User: The target is bacterioferritin from Geobacteraceae: MKGNEKIIEHLNARLAEELTAINQYFVHAEMCENWGYERLHGIIRKRSIDEMKHAEKLIARILFLDGKPIVSNLNKVHIGAEVPKMHENDHSAEEMAIRGYNESIRLSVEVGDNGTRELLESILKDEEDHIDLIEAQLDQINQMGVQNYLVEQID

The starting nanobody, numbered sequentially along its chain: QVKLQQSGGGLVQPGGSLRLSCAASESISSRSIMGWYRQAPGNQRELVATILIRGQTYYADSVKGRFTISRDNAKNTVYLQMNNLEPGDTAVYYCNLLQRLRGGGSEDYWGQGTQVTVSS

Modelled complex:
């Protein structure tokens, strides 16, 4: 099915964000495992896998609209050297994703592409769940201090 | 409902500067993302700058190094300092607040728009 060119452009922009998030979250998860924070490893690794599933759905939609998926155009990856900075960088990635999905949803409404709208709304819900979890981690660090927080991350 | 009141803007010569302001009618939540968009005639609204909940800033490539977004939480106000303005910056500028809702979802709030015209 031949899709709207601007929609395909937006889907590729969201795909670039997802591919960037996969790499960032995967590295953070492996750093946490290397330090023995097994609980954090599991949480962050699952988030990376969620982003892989989002990328799969975006690619499928681009192909359905007879577009070309672009997978070589990544945004900058921001690796934190410590757990608090990892959470801060991952929070910022989720904020930009939430803004980007809202922008693309507005376009899909404007052009009457309900199939794209529905897909993007489902992904946005997942991103909101991600940012809520990250914010809870940052709140715990603020309330109990990083050393106490990290003790609870050793499974 | 949050209301966004914009001020600033106007006519300026190339190379000039303007400062846009956007005041929210209610306290800006720690869960809200603010930004500036612009729309030239015949074009879609585009993101110009955004300031994230924790203070990180992002800019469109076309304005990097010339524009600065900032926020004053005590005044519930976001600013856009625009330096070295070019004719290509001519547009209606819109303040945006993306407010995350308890229980999920988000809502966009938009200011009324402020005309910026860069002409000799």
């Amino acid at each position: 099915m031949k899709g709207n060119e601007k929609i395909i452009e937006h889907l590729n922009a969201r795909l670039a964000e997802e591919l960037t998030a996969i790499n960032q979250y995967f590295v953070h998860a492996e750093m946490c495992e290397n330090w023995g924070y097994e609980r954090l490893h599991g949480i962050i690794r699952k988030r990376s896998i969620d982003e892989m599933k989002h990328a799969e759905k975006l690619i499928a939609r681009i192909l359905f609209l007879d577009g070309k998926p672009i997978v070589s155009n990544l945004n900058k990856v921001h690796i934190g050297a410590e757990v608090p900075k990892m959470h801060e960088n991952d929070h910022s990635a989720e904020e930009m994703a939430i803004r980007g999905y809202n922008e693309s949803i507005r376009l899909s409404v404007e052009v009457g592409d309900n199939g794209t709208r529905e897909l993007l709304e489902s992904i946005l819900k997942d991103e909101e769940d991600h940012i809520d979890l990250i914010e809870a981690q940052l709140d715990q660090i603020n309330q109990m201090g990083v050393q106490n927080y990290l003790v609870e991350q050793i499974d | 409902q949050v209301k966004l009141q914009q001020s600033g803007g106007g006519l300026v010569q190339p190379g000039g500067s303007l400062r846009l302001s956007c005041a929210a009618s209610e306290s800006i939540s720690s869960r809200s993302i603010m930004g500036w968009y612009r729309q030239a005639p015949g074009n879609q609204r585009e993101l110009v700058a955004t300031i994230l909940i924790r203070g990180q800033t992002y800019y469109a490539d076309s304005v990097k190094g010339r524009f600065t977004i900032s926020r004053d939480n005590a005044k519930n106000t976001v600013y856009l300092q625009m330096n070295n303005l070019e004719p290509g910056d001519t547009a209606v500028y819109y303040c945006n607040l993306l407010q995350r809702l308890r229980g999920g979802g988000s809502e966009d709030y938009w200011g009324q728009g402020t005309q910026v015209t860069v002409s000799s």

Model: Every structure and binding effect discussed here is computed, not measured.

User: What does tyrosine do in place of the binder's Leu98?

Model: Leu98, in CDR3, rests against target Arg99 and Asn102. Tyrosine is expected to hurt badly. No reliable binding pose emerges, perhaps because the ring fits poorly. The starting design remains the template.

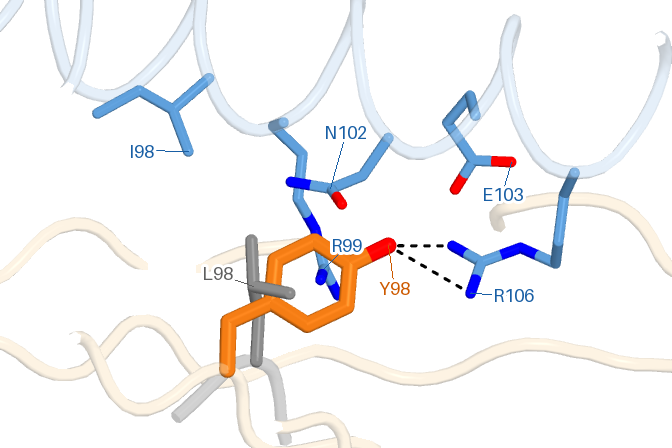
Tyrosine (orange) in place of Leu98 (gray), with target Arg99 and Asn102 among the residues in blue. Each close-up shows one of several predicted models, with close polar atoms joined by dashes; the text follows the consensus of the predictions, so the two can differ.

User: And alanine in place of Leu52?

Model: This CDR2 leucine touches target Ser92, Glu95 and Met96. Alanine brings a large predicted loss. The binder's placement becomes uncertain, suggesting that a methyl group cannot cover this patch.

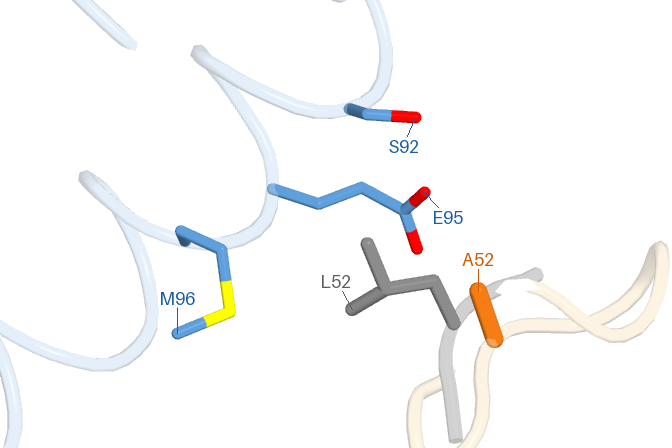
Alanine in place of Leu52, overlaid on the template's pose, with target Ser92, Glu95 and Met96.

User: What about glutamine in place of Ser106?

Model: Ser106, in CDR3, hydrogen-bonds to target Asn102. The change is computed to be favorable. Glutamine keeps that bond, adds one to target Glu128 and lies against Ile98 and Leu124, probably thanks to its longer reach. This design becomes the template.

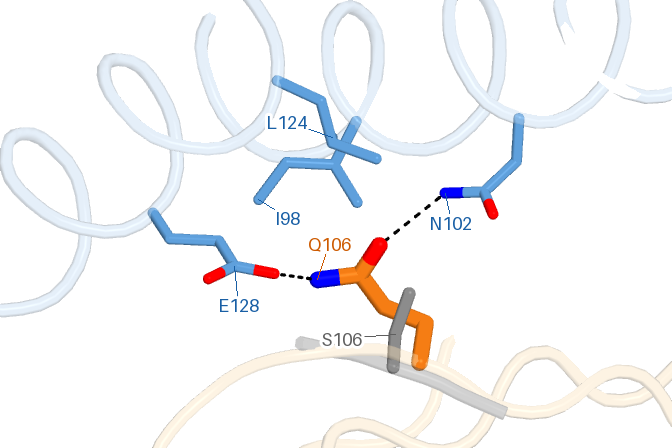
Glutamine in place of Ser106, with target Ile98, Asn102, Leu124 and Glu128.

User: And lysine in place of that Gln106?

Model: Glutamine's amide links target Asn102 and Glu128, beside Ile98 and Leu124. Lysine is expected to hurt greatly, leaving no dependable pose. It could pair with Glu128 but cannot accept hydrogen bonds as an amide can, which may matter here.

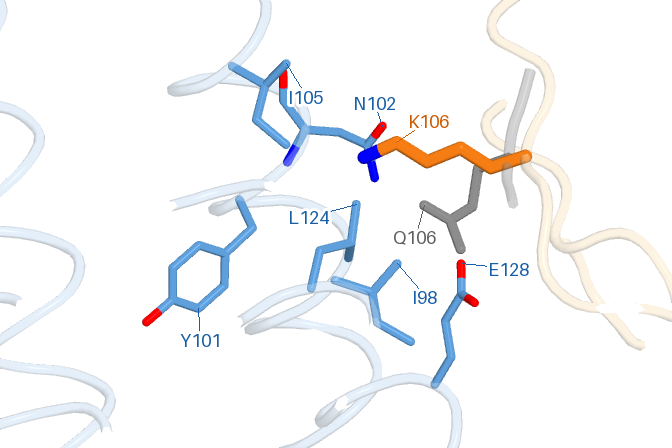
Lysine in place of Gln106, overlaid on the template's pose, with target Asn102 and Glu128.

User: With Gln106 present, how does tyrosine fare in place of Leu98?

Model: The leucine now touches target Ile98 as well as Arg99 and Asn102. Again the predicted loss is large and the pose uncertain, so the apparent misfit persists on this template.

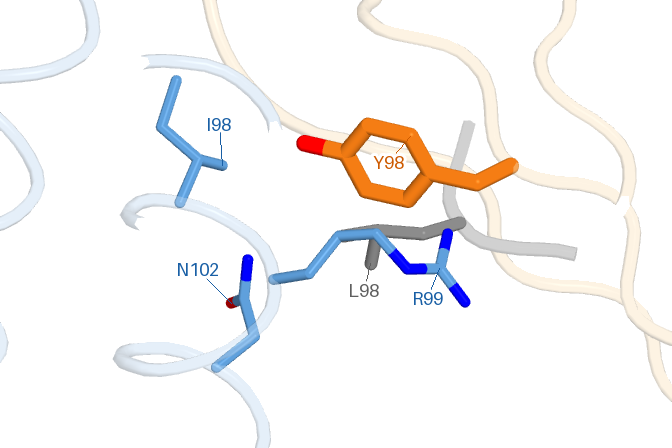
Tyrosine in place of Leu98, with target Ile98, Arg99 and Asn102.

User: What about alanine in place of Gly105?

Model: This CDR3 glycine's backbone hydrogen-bonds to target Glu128. Alanine is computed to be highly unfavorable, with no convincing bound arrangement. The loop may need a backbone shape that only glycine adopts easily.

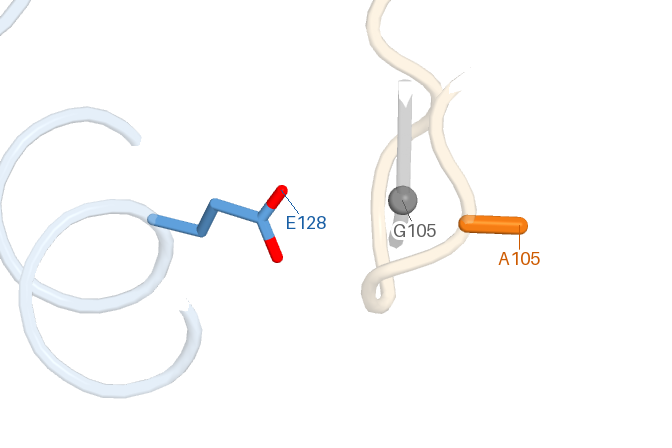
Alanine in place of Gly105, with target Glu128.

User: And leucine in place of Tyr58?

Model: Tyr58, in CDR2, leans on target Met96. The result is a large predicted loss, and the binder cannot be placed reliably. A flat ring may suit the methionine better than a smaller, branched side chain.

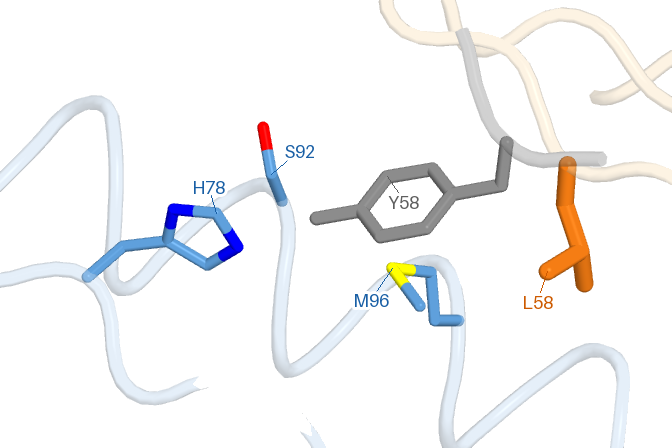
Leucine in place of Tyr58, with target His78, Ser92 and Met96.

User: What does leucine do in place of Gln56?

Model: Gln56, also in CDR2, hydrogen-bonds to target Ser92. Predicted binding is essentially unchanged. Leucine touches target His78 instead, and binder Arg54 gains contact with target Glu88, plausibly offsetting the lost bond. The template keeps glutamine.

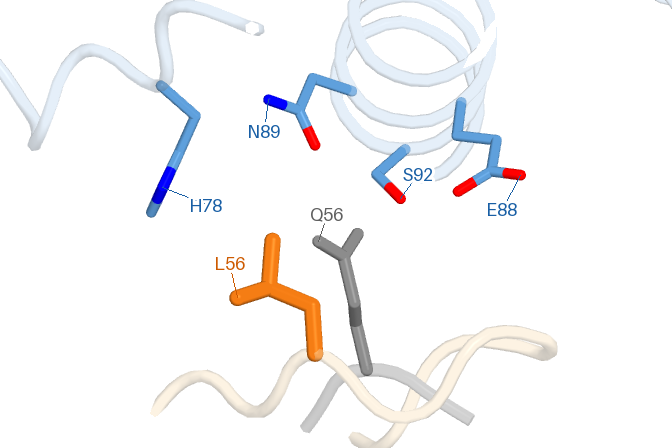
Leucine in place of Gln56, with target His78, Glu88 and Ser92.

User: How about phenylalanine in place of Thr50?

Model: Thr50, in CDR2, sits against target Met96 and Arg99. Phenylalanine is expected to help, and joins the template. It touches the same pair, probably covering the methionine and the arginine's long side chain more fully.

Binder Ile33 also gains contact with target Arg99, while binder Arg54 meets target Glu88 and hydrogen-bonds to His91. In exchange, binder Tyr37 loses its hydrogen bond to target Glu103, and binder Leu47 and Leu52 part from target Arg99 and Met96, respectively.

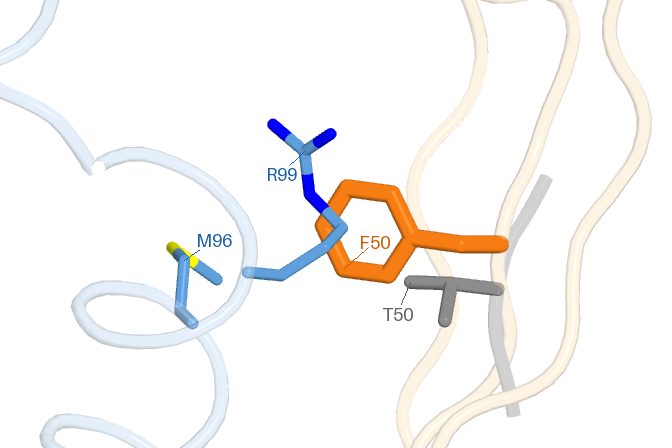
Phenylalanine in place of Thr50, with target Met96 and Arg99.

User: And tyrosine in place of Ile53?

Model: This CDR2 isoleucine touches target Glu95 and forms a backbone hydrogen bond with it. Tyrosine is computed to be strongly unfavorable. No trustworthy pose results, possibly because the ring pushes the loop away from the target helix.

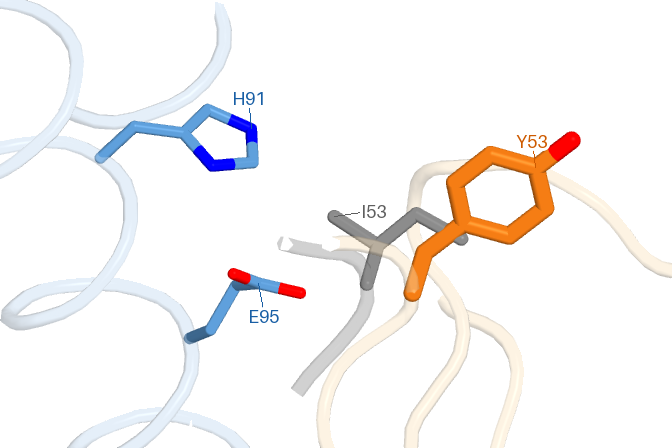
Tyrosine in place of Ile53, overlaid on the template's pose, with target His91 and Glu95.

User: What about lysine in place of Ser32?

Model: Ser32, in CDR1, has no consistent contact with the target. Lysine gives a predicted gain and enters the template. It makes no lasting contact either, but binder Tyr37 and Asn96 gain hydrogen bonds to target Glu103 and Arg99, respectively. Binder Leu52 regains target Met96, while binder Leu98 loses target Ile98. The benefit may be indirect, and the contacts do not show how it arises.

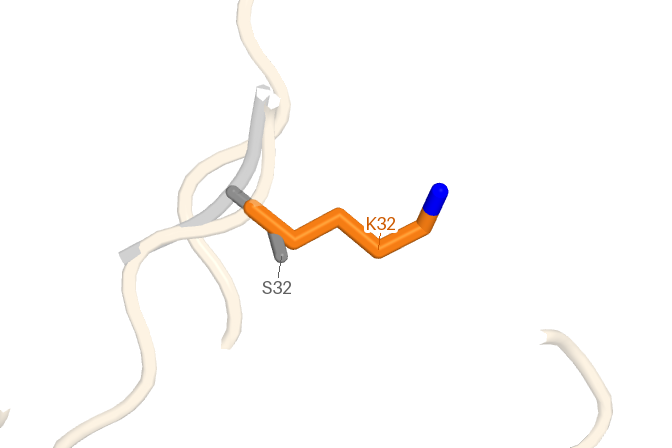
Lysine in place of Ser32, with no target residue near enough to draw.

User: And phenylalanine in place of Leu98?

Model: Here the leucine touches target Arg99 and Asn102. Phenylalanine is expected to hurt severely. It keeps both contacts, and both it and binder Arg100 reach target Ile98. However, binder Tyr37 loses its hydrogen bond to target Arg106, and binder Ile33 and Ile53 lose their packing against target Arg99 and Glu95, respectively. The ring seems to fit only by disturbing the wider interface.

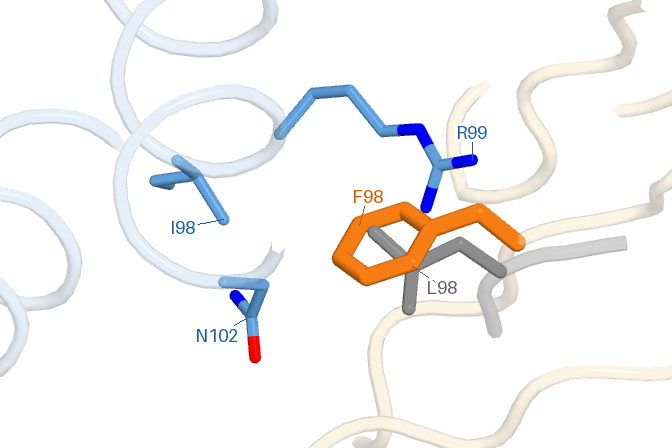
Phenylalanine in place of Leu98, with target Ile98, Arg99 and Asn102.

User: What does proline do in place of Ile53?

Model: The isoleucine rests on target Glu95. Proline means a large predicted loss, with the pose in doubt. Its rigid ring and missing backbone NH may distort the loop. Together with the tyrosine result, this suggests a narrow tolerance for shape.

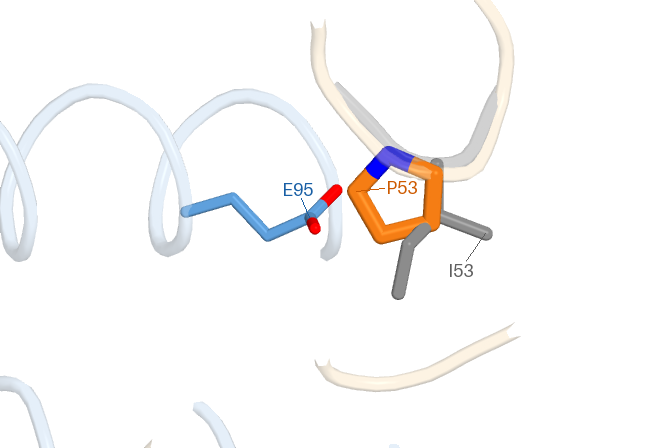
Proline in place of Ile53, overlaid on the template's pose, with target Glu95.

User: How about glutamine in place of Arg100?

Model: This CDR3 arginine lies against target Ile131 and forms salt bridges with Asp132 and Glu135. The change is computed to be very unfavorable. Glutamine only grazes target Ile98, and binder Asp108 loses its salt bridge to target Arg99. The acidic patch probably needs a long, positively charged partner.

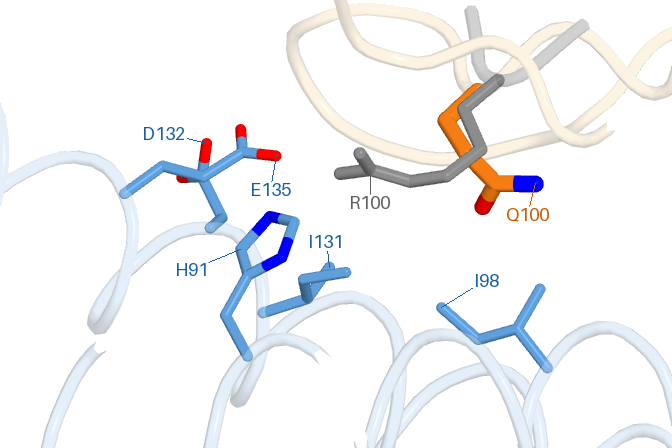
Glutamine in place of Arg100, with target Ile98, Ile131, Asp132 and Glu135.

User: And methionine in place of Leu52?

Model: Leucine covers target Ser92, Glu95 and Met96. A large predicted loss follows. Methionine touches the same three, while binder Ile33 trades packing against target Arg99 for a backbone hydrogen bond. These contacts hardly explain the loss, though with alanine also unfavorable, leucine's branched shape may be what counts.

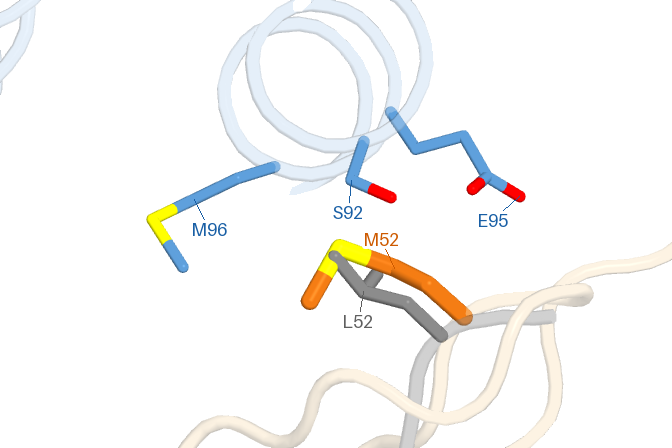
Methionine in place of Leu52, with target Ser92, Glu95 and Met96.

User: What about aspartate in place of Leu98?

Model: Leucine still lies against target Arg99 and Asn102. Aspartate is expected to hurt a great deal, and yields no credible pose. Despite the nearby arginine, burying a charge is probably costly. Given the aromatic results, this spot appears to prefer a medium-sized nonpolar side chain.

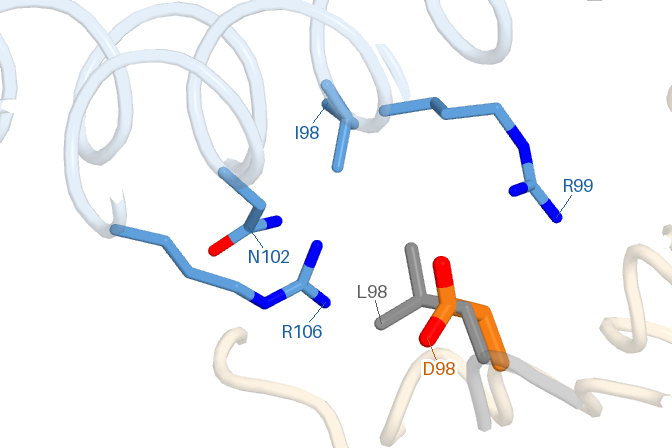
Aspartate in place of Leu98, with target Arg99, Asn102 and Arg106.

User: And proline in place of Gln106?

Model: Glutamine touches target Ile98, Asn102 and Leu124, hydrogen-bonding to Asn102 and Glu128. Proline is computed to be unfavorable. It retains the packing but loses both bonds, a likely cause.

Binder Tyr37 and Asn96 also lose hydrogen bonds to target Arg106 and Arg99, and binder Arg100 loses its salt bridge to target Asp132. New hydrogen bonds from binder Gln56 to target His78 and binder Asp108 to target Asn102 apparently do not compensate.

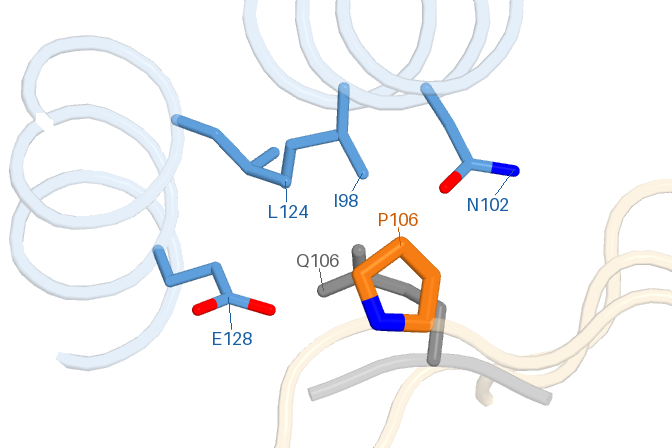
Proline in place of Gln106, with target Ile98, Asn102, Leu124 and Glu128.

User: Which design is best overall?

Model: The one with glutamine in place of Ser106, phenylalanine in place of Thr50 and lysine in place of Ser32. Its predicted gain over the start is large, with moderate confidence in the modelled interface.

Its sequence is: QVKLQQSGGGLVQPGGSLRLSCAASESISSRKIMGWYRQAPGNQRELVAFILIRGQTYYADSVKGRFTISRDNAKNTVYLQMNNLEPGDTAVYYCNLLQRLRGGGQEDYWGQGTQVTVSS

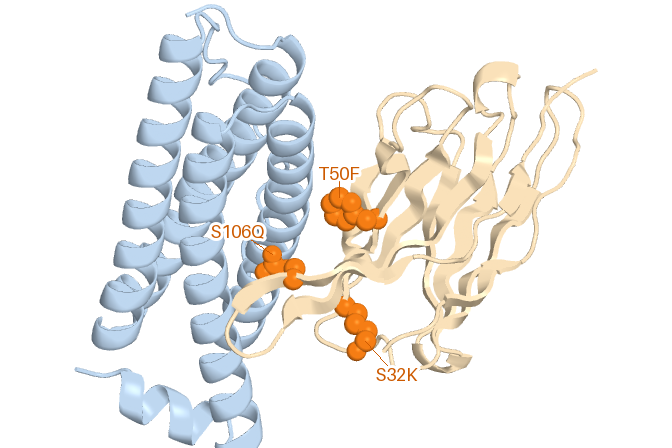
The final complex, with the target pale blue, the binder pale orange and the changed side chains as orange spheres.

User: What does this target want from a binder?

Model: The predictions favor closely fitted nonpolar side chains along the target helix from Ser92 to Asn102. On the binder, these are aromatic rings at 50 and 58, leucines at 52 and 98, and isoleucine at 53, although Tyr58 no longer shows a steady contact in the final design.

Around them, the predictions favor matched polar partners. Binder Arg31 and Arg100 pair with target Asp132 and Glu135, while binder Tyr37 and Asp108 engage target Arg99 and Arg106. Of those four binder residues, only Arg100 is tested by a change. Binder Gln106 spans target Asn102 and Glu128, Gly105 adds a backbone bond to that glutamate, and Lys32 seems to help indirectly.

On the binder, the predictions argue against aromatic rings or aspartate at 98, alanine or methionine at 52, tyrosine or proline at 53, leucine at 58, alanine at 105, lysine or proline at 106, and neutral glutamine at 100.